The target is the bacterial toxin RelE: MSAPDQPYTLTIARSAARALKQNLPEKVAAAVYEFITGVLLENPHRVGKKLSPPLAPAYSARRGTYRVLYLIDEDTRRVQVTAISHRADAYRT

The starting nanobody, numbered sequentially along its chain, is: EVQLVESGGGLVQPGGSLRLSCAASGFTFSGGYMSWVRQAPGKGLEWIGRIFASGSTNYNPSLKSLVTISRDNSKNTLYLQMNSLRAEDTATYYCARAEIIDYTLQMIWGQGTTVTVSS

Modelled complex:
């Protein structure tokens, strides 16, 4: 038997990869990594909200102090993470 | 260096049980889902199931009653519990882990551990 459920595949924009590897605090980077390799790929339509123009058709998922922007390509079942942003209100200063 | 090493394979009699282990090392984050896949001699790959860092699991429906996947994040170890083994469960069992490499999610595979179910 070889017809398993497949999660979405993932690509990540260079700027988002840089944020993940360099710019985010270590705990935030770990949380983002777990999110984008986990539940985002299980159910990308449910974990985020489709944005209005001019950002349409992008989605935004807010998880505590960080937000992930992504695109969904249903034809290829691919999620592309385009941006990661972090708000410092819970951790800063 | 990312590495996955399966262990626990061997010869077991029909009706027996076996727990396979997969030791993972070289990962910076605990994220990424992990999977078990098997390949019987002369056959293609058969997906057994996967487990996310949260502990959530998905199983191949035809195998769900026979297997349980778990992970111990403190030991970076993935387990496959198999029960009521039959000769058709003879296969090489691989673990795999999803990782982001070169801006894409890729699967990293172990070398496999062989299970032989025979009288």
């Amino acid at each position: 038997m070889s017809a398993p459920d497949q999660p979405y595949t993932l690509t990540i924009a260079r700027s988002a990869a840089r944020a993940l590897k360099q710019n985010l605090p270590e705990k935030v980077a770990a949380a983002v990594y777990e999110f984008i390799t986990g539940v985002l790929l299980e159910n990308p339509h449910r974990v985020g909200k489709k944005l209005s123009p001019p950002l349409a058709p992008a989605y935004s998922a807010r998880r505590g102090t960080y937000r992930v922007l992504y695109l969904i390509d249903e034809d290829t079942r691919r999620v592309q993470v385009t941006a990661i942003s972090h708000r410092a209100d819970a951790y800063r200063t | 260096e990312v590495q996955l090493v399966e262990s626990g394979g061997g010869l077991v009699q029909p009706g027996g049980s076996l727990r396979l282990s997969c030791a993972a090392s070289g990962f910076t984050f605990s994220g990424g889902y992990m999977s078990w896949v098997r390949q019987a001699p002369g056959k293609g790959l058969e997906w057994i199931g996967r487990i996310f860092a949260s502990g959530s699991t998905n199983y191949n429906p035809s195998l769900k009653s026979l297997v349980t996947i778990s992970r111990d994040n403190s030991k970076n170890t993935l387990y496959l519990q198999m029960n009521s083994l039959r000769a058709e469960d003879t296969a090489t069992y691989y673990c795999a882990r999803a990782e982001i490499i070169d801006y894409t999610l890729q699967m990293i595979w172990g070398q496999g551990t062989t299970v032989t179910v025979s009288s």

All structures and changes in binding here come from computation, not measurement.

The first variant makes one substitution, Y33N, in CDR1, where the tyrosine rests against target Pro7. It ranks far worse than the starting design, our initial reference. The model cannot place it reliably, which suggests that a small, polar asparagine is no substitute for the ring's broad packing surface.

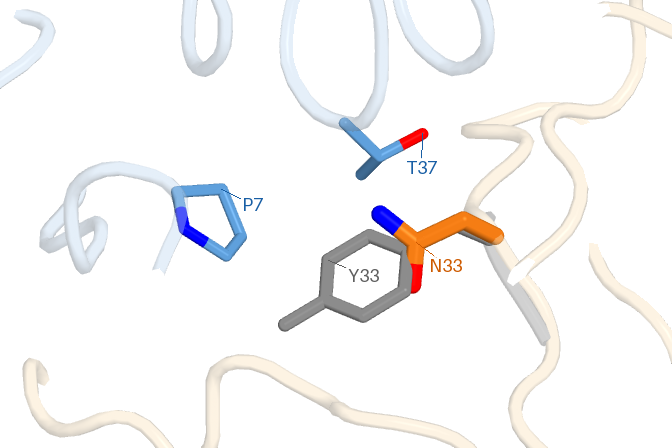
Y33N beside target Pro7 and Thr37, with the old side chain gray, the new one orange and target residues blue. Each close-up shows one of several predicted models, with close polar atoms joined by dashes; only those that persist from model to model count as bonds in the text.

Next come G32S, F52S and I100S. Binder Gly32 grazes target Tyr33 and Thr37, and Phe52 in CDR2 lies against target Gly38 and Glu42. Ile100 in CDR3 nestles among target Leu10, Tyr33, Ile36 and Thr37, its backbone hydrogen-bonding to that tyrosine. Predicted affinity falls sharply, and no dependable binding mode emerges. Serine probably fills that largely hydrophobic patch poorly, though losing the phenyl ring could matter as much.

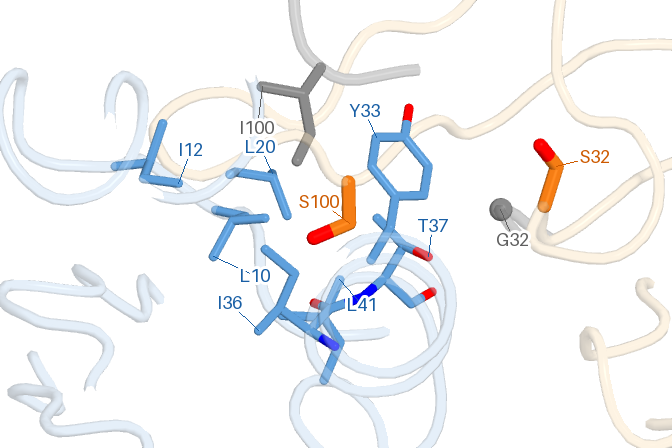
I100S and G32S on the reference pose, near target Leu10, Tyr33, Ile36 and Thr37.

F29L, N58D and Y103H alter all three CDRs. Binder Phe29 contacts target Ala29, Ala30 and Tyr33, while Asn58 just reaches target Glu42. Binder Tyr103 pairs backbone to backbone with target Ile12, lies along Ile12, Arg14 and Ala17, and hydrogen-bonds to that arginine. By the model, this variant is much less likely to bind. Its placement is uncertain, but reduced packing or repulsion between the new aspartate and target Glu42 could be responsible.

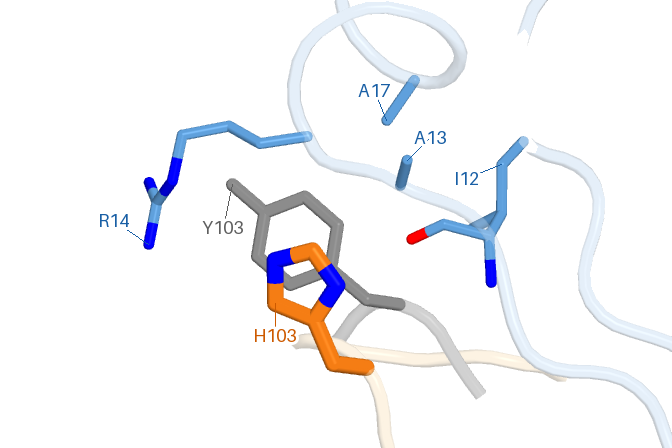
Y103H on the reference pose, with target Ile12, Arg14 and Ala17.

S54T in CDR2, with A98G and M107Q in CDR3, replaces residues that have no consistent target contact. The variant ranks better and becomes the reference. The nanobody shifts, and its Thr54 now touches target Ala30 and hydrogen-bonds to Glu34. Binder Gln107 brushes target Ala3 and Gln6, while Gly98 forms no lasting contact. Binder Phe52 and Ser56 also engage target Glu34, although binder Phe29 and Arg50 lose some packing. Threonine plausibly suits this helix by offering both a methyl group and a hydroxyl, but its effect isn't separated from the other two.

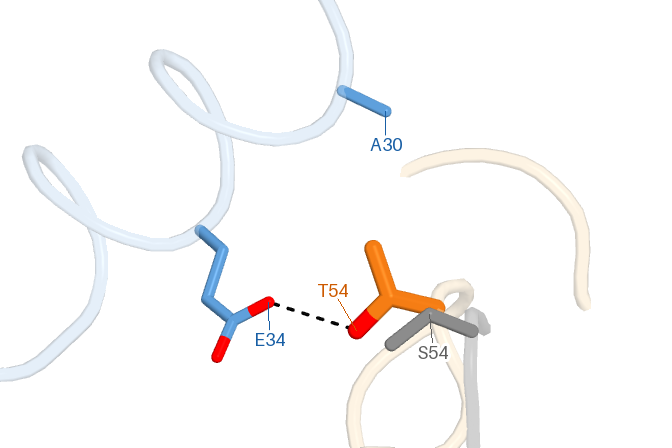
S54T in the variant's pose, with target Ala30 and Glu34.

On that background come G32L, R50Y and F52M. Binder Gly32 skims target Tyr33, Arg50 forms salt bridges with target Asp5 and Glu42, and Phe52 leans on target Glu34 and Gly38. The combination is far inferior by the score and yields no trustworthy complex. Lost charge pairing is one likely cause, and crowding by leucine is another.

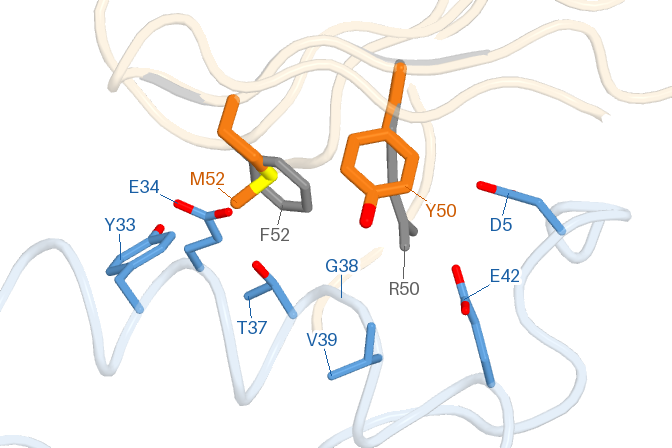
R50Y and F52M on the reference pose, with target Asp5, Glu34, Gly38 and Glu42.

S56N changes only a CDR2 serine that hydrogen-bonds to target Glu34. Predicted affinity rises, so this is the new reference. Binder Asn56 keeps the hydrogen bond and also packs against the glutamate, while binder Val37 loses its contact with target Pro4. The larger amide seems to cover more of Glu34 while still satisfying its polar end.

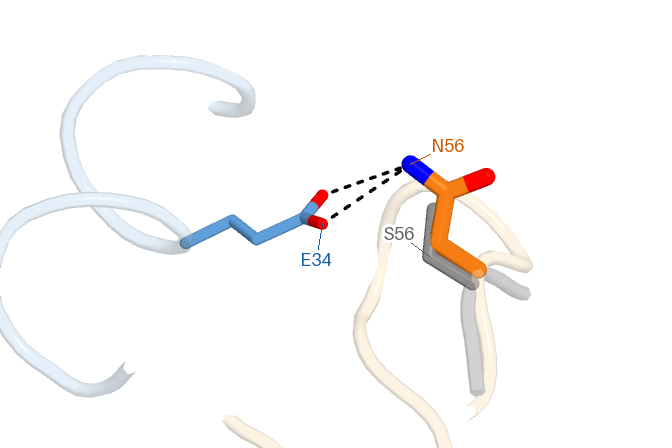
S56N next to target Glu34.

Another variant combines G32A, R50H and I100M. Binder Gly32 sits at the edge of target Tyr33, Arg50 pairs with target Glu42, and Ile100 fills the patch formed by target Leu10, Ile12, Tyr33, Ile36 and Thr37. The set is predicted to weaken binding greatly, leaving no settled pose. Mostly neutral histidine probably cannot keep the salt bridge, and flexible methionine may fit less snugly than branched isoleucine.

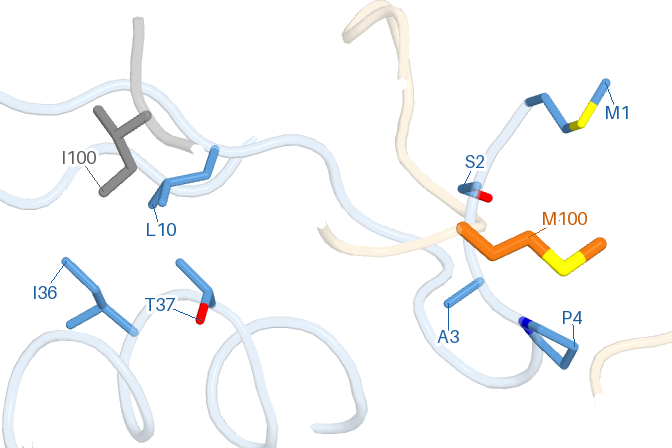
I100M on the reference pose, with target Leu10, Ile36 and Thr37.

Now take T28S, T54S and Y103G. Binder Thr28 has no stable partner, Thr54 meets target Ala30 and Glu34, and Tyr103 covers target Ile12, Arg14 and Ala17. This ranks much worse, and the model finds no convincing placement. Glycine could in principle keep the backbone bond to Ile12, but it removes the ring and loosens the loop, making it the main suspect.

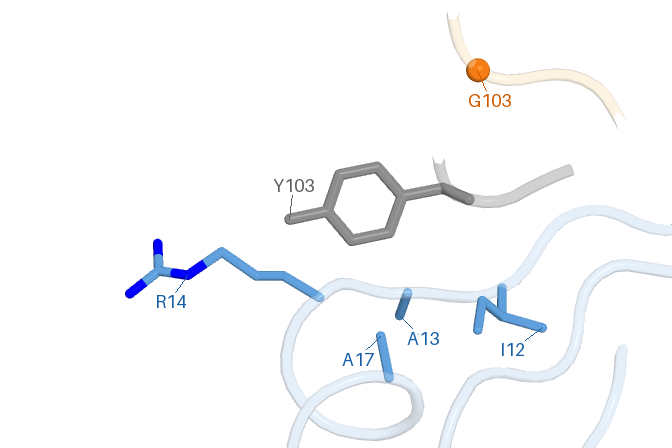
Y103G on the reference pose, beside target Ile12, Arg14 and Ala17.

R50T, E99W and L105E follow. Binder Arg50 bridges to target Glu42, and Glu99 lightly contacts target Tyr33. Binder Leu105 shares a backbone hydrogen bond with target Leu10 and rests against Leu10 and Thr37. Predicted affinity drops steeply. With no reliable structure, the reason is a guess: the variant removes a salt bridge, adds bulk and puts a carboxylate against a hydrophobic side chain.

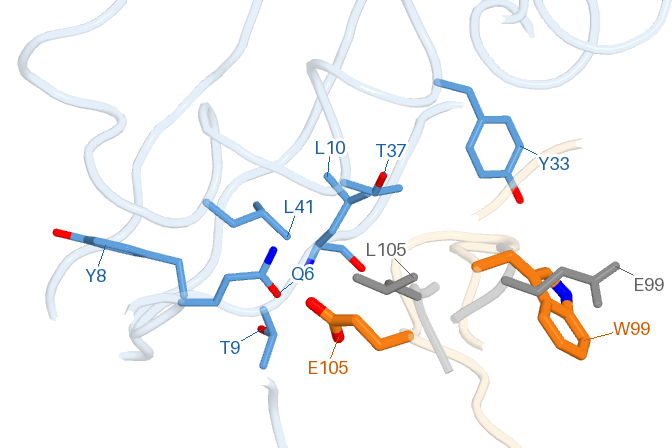
L105E and E99W on the reference pose, near target Leu10, Tyr33 and Thr37.

F52H, N56Y and E99Y replace two binder residues that press on target Glu34, plus the glutamate bordering target Tyr33. By the score the result is greatly inferior, and its binding mode is unresolved. Tyrosine may be too large for the asparagine's spot, though any of the three could be at fault.

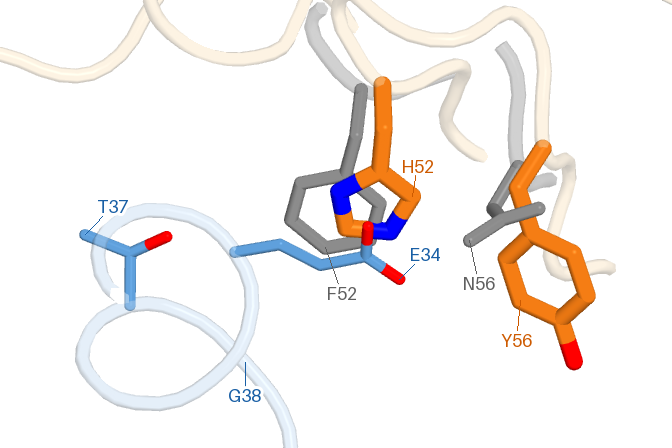
F52H and N56Y on the reference pose, with target Glu34, Thr37 and Gly38.

With G32Q, R50Y and Y103F, the binder changes its glycine near target Tyr33, its arginine paired with target Glu42, and its tyrosine along target Ile12, Arg14 and Ala17. The model rates binding far less likely and gives no firm pose. Phenylalanine preserves the ring, so the other two substitutions look more suspicious.

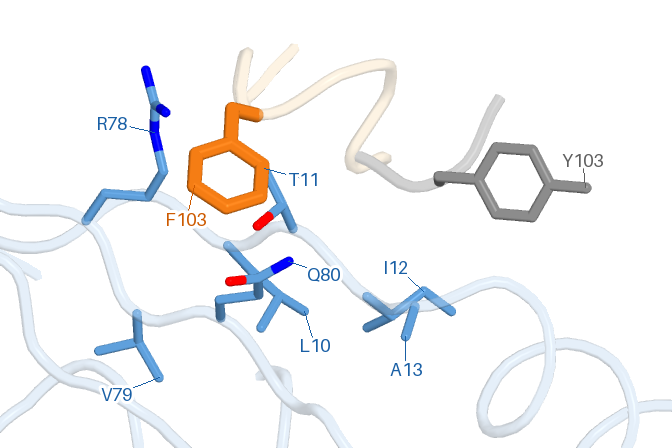
Y103F on the reference pose, with target Leu10, Thr11, Ile12 and Ala13.

R50W alone swaps out the binder's salt-bridge partner for target Glu42. It ranks far below the reference and cannot be placed with any certainty. Changing this position is therefore enough to do the damage. Every Arg50 replacement so far gives up a dependable positive charge, which points to the salt bridge, although tryptophan's bulk may contribute here.

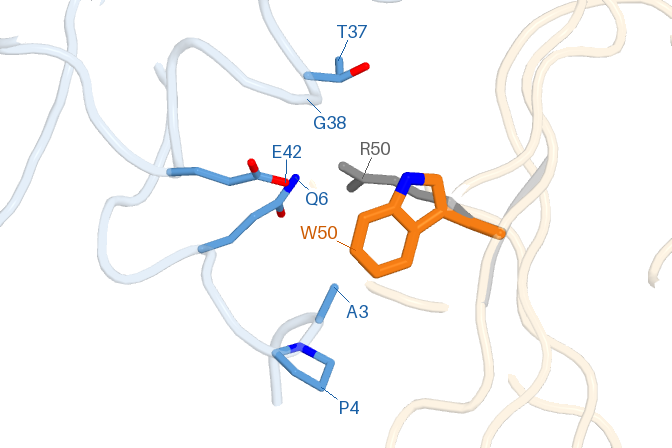
R50W on the reference pose, with target Pro4, Thr37, Gly38 and Glu42.

G31P, T54S and L105E arrive together. The backbone of binder Gly31 hydrogen-bonds to target Tyr33, Thr54 engages target Ala30 and Glu34, and Leu105 sits against target Leu10 and Thr37. Binding is predicted to weaken severely, with no credible complex to inspect. Both variants containing L105E fare badly, consistent with a need for a nonpolar side chain, but proline could also distort CDR1 and serine drops a methyl group.

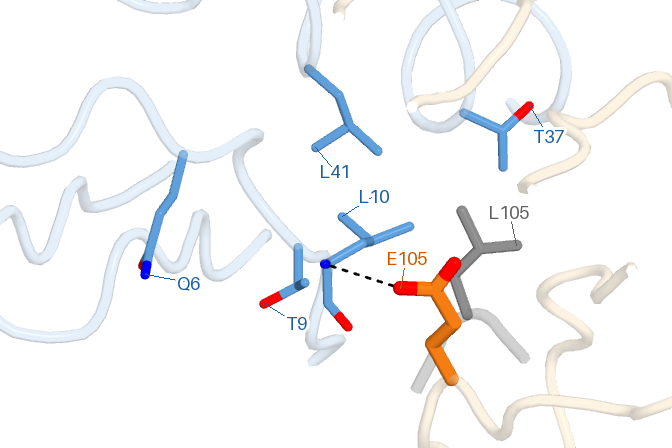
L105E with target Leu10, Thr37 and Leu41.

T57I changes a CDR2 residue with no persistent target contact. Predicted affinity is essentially unchanged, and the reference stays. The isoleucine finds no partner either, which probably explains the indifference.

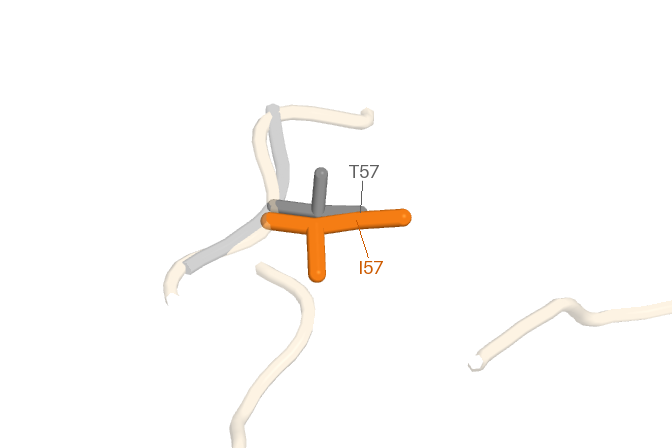
T57I, with no target residue near enough to draw.

F52R, N56H and E99L again alter two binder residues on target Glu34 and the one beside target Tyr33. The variant ranks far worse. Binder Arg52 only grazes target Glu34 and Val39, His56 loses steady contact, and Leu99 stays marginal. Binder Thr54 also lets go of target Ala30 and Glu34. New contacts, from binder Tyr33 to target Gly38 and from the binder's Ala53 backbone to Glu34, apparently don't compensate. Close fit around this glutamate seems to matter more than simply adding a positive charge.

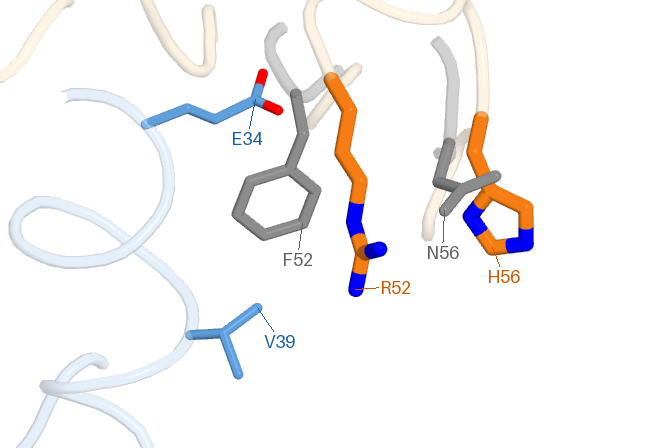
F52R and N56H in the variant's pose, with target Glu34 and Val39.

T28S, F29S and S30T change a CDR1 stretch that has no regular target contact in the reference. This variant is superior by the score, and all three substitutions are kept. Binder Ser29 makes only glancing contact with target Tyr33, and its two neighbours remain unengaged, so the contacts don't explain the gain.

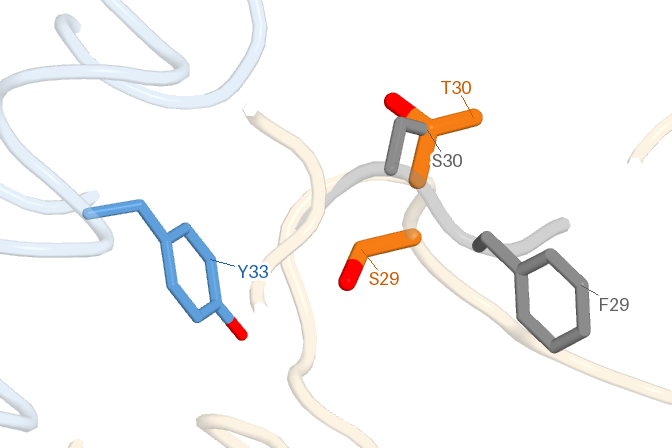
F29S and S30T in the variant's pose, near target Tyr33.

That variant is the best overall. It carries T28S, F29S, S30T, S54T, S56N, A98G and M107Q, ranks far better than the start, and has a confidently modelled interface.

Its sequence is: EVQLVESGGGLVQPGGSLRLSCAASGFSSTGGYMSWVRQAPGKGLEWIGRIFATGNTNYNPSLKSLVTISRDNSKNTLYLQMNSLRAEDTATYYCARGEIIDYTLQQIWGQGTTVTVSS

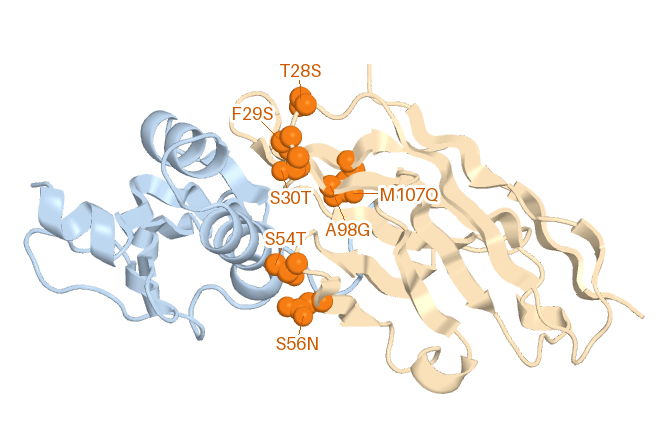
The final complex, with the target pale blue, the binder pale orange and side chains that differ from the start as orange spheres.

Against RelE, the predictions favor a CDR3 that pairs its backbone with the target strand at Leu10 and Ile12 and covers the adjoining surface with hydrophobic or aromatic side chains: binder Ile100, Tyr103 and Leu105. Binder Tyr33 and Trp47 add aromatic packing, against target Thr37 and target Ala3 and Pro4 respectively. Along the acidic helix, they favor binder Arg50 opposite target Glu42, and a ring at binder position 52 plus compact hydrogen-bond donors, Thr54 and Asn56, around target Glu34.

They disfavor replacing binder Arg50 or trading binder Tyr33 for a small polar residue. On the weaker evidence of combined substitutions, they also disfavor shrinking binder positions 100 or 103, charging 105, enlarging Gly32, or putting rings at 56. Peripheral binder positions such as 28 to 30 and 57 appear to leave more room for change.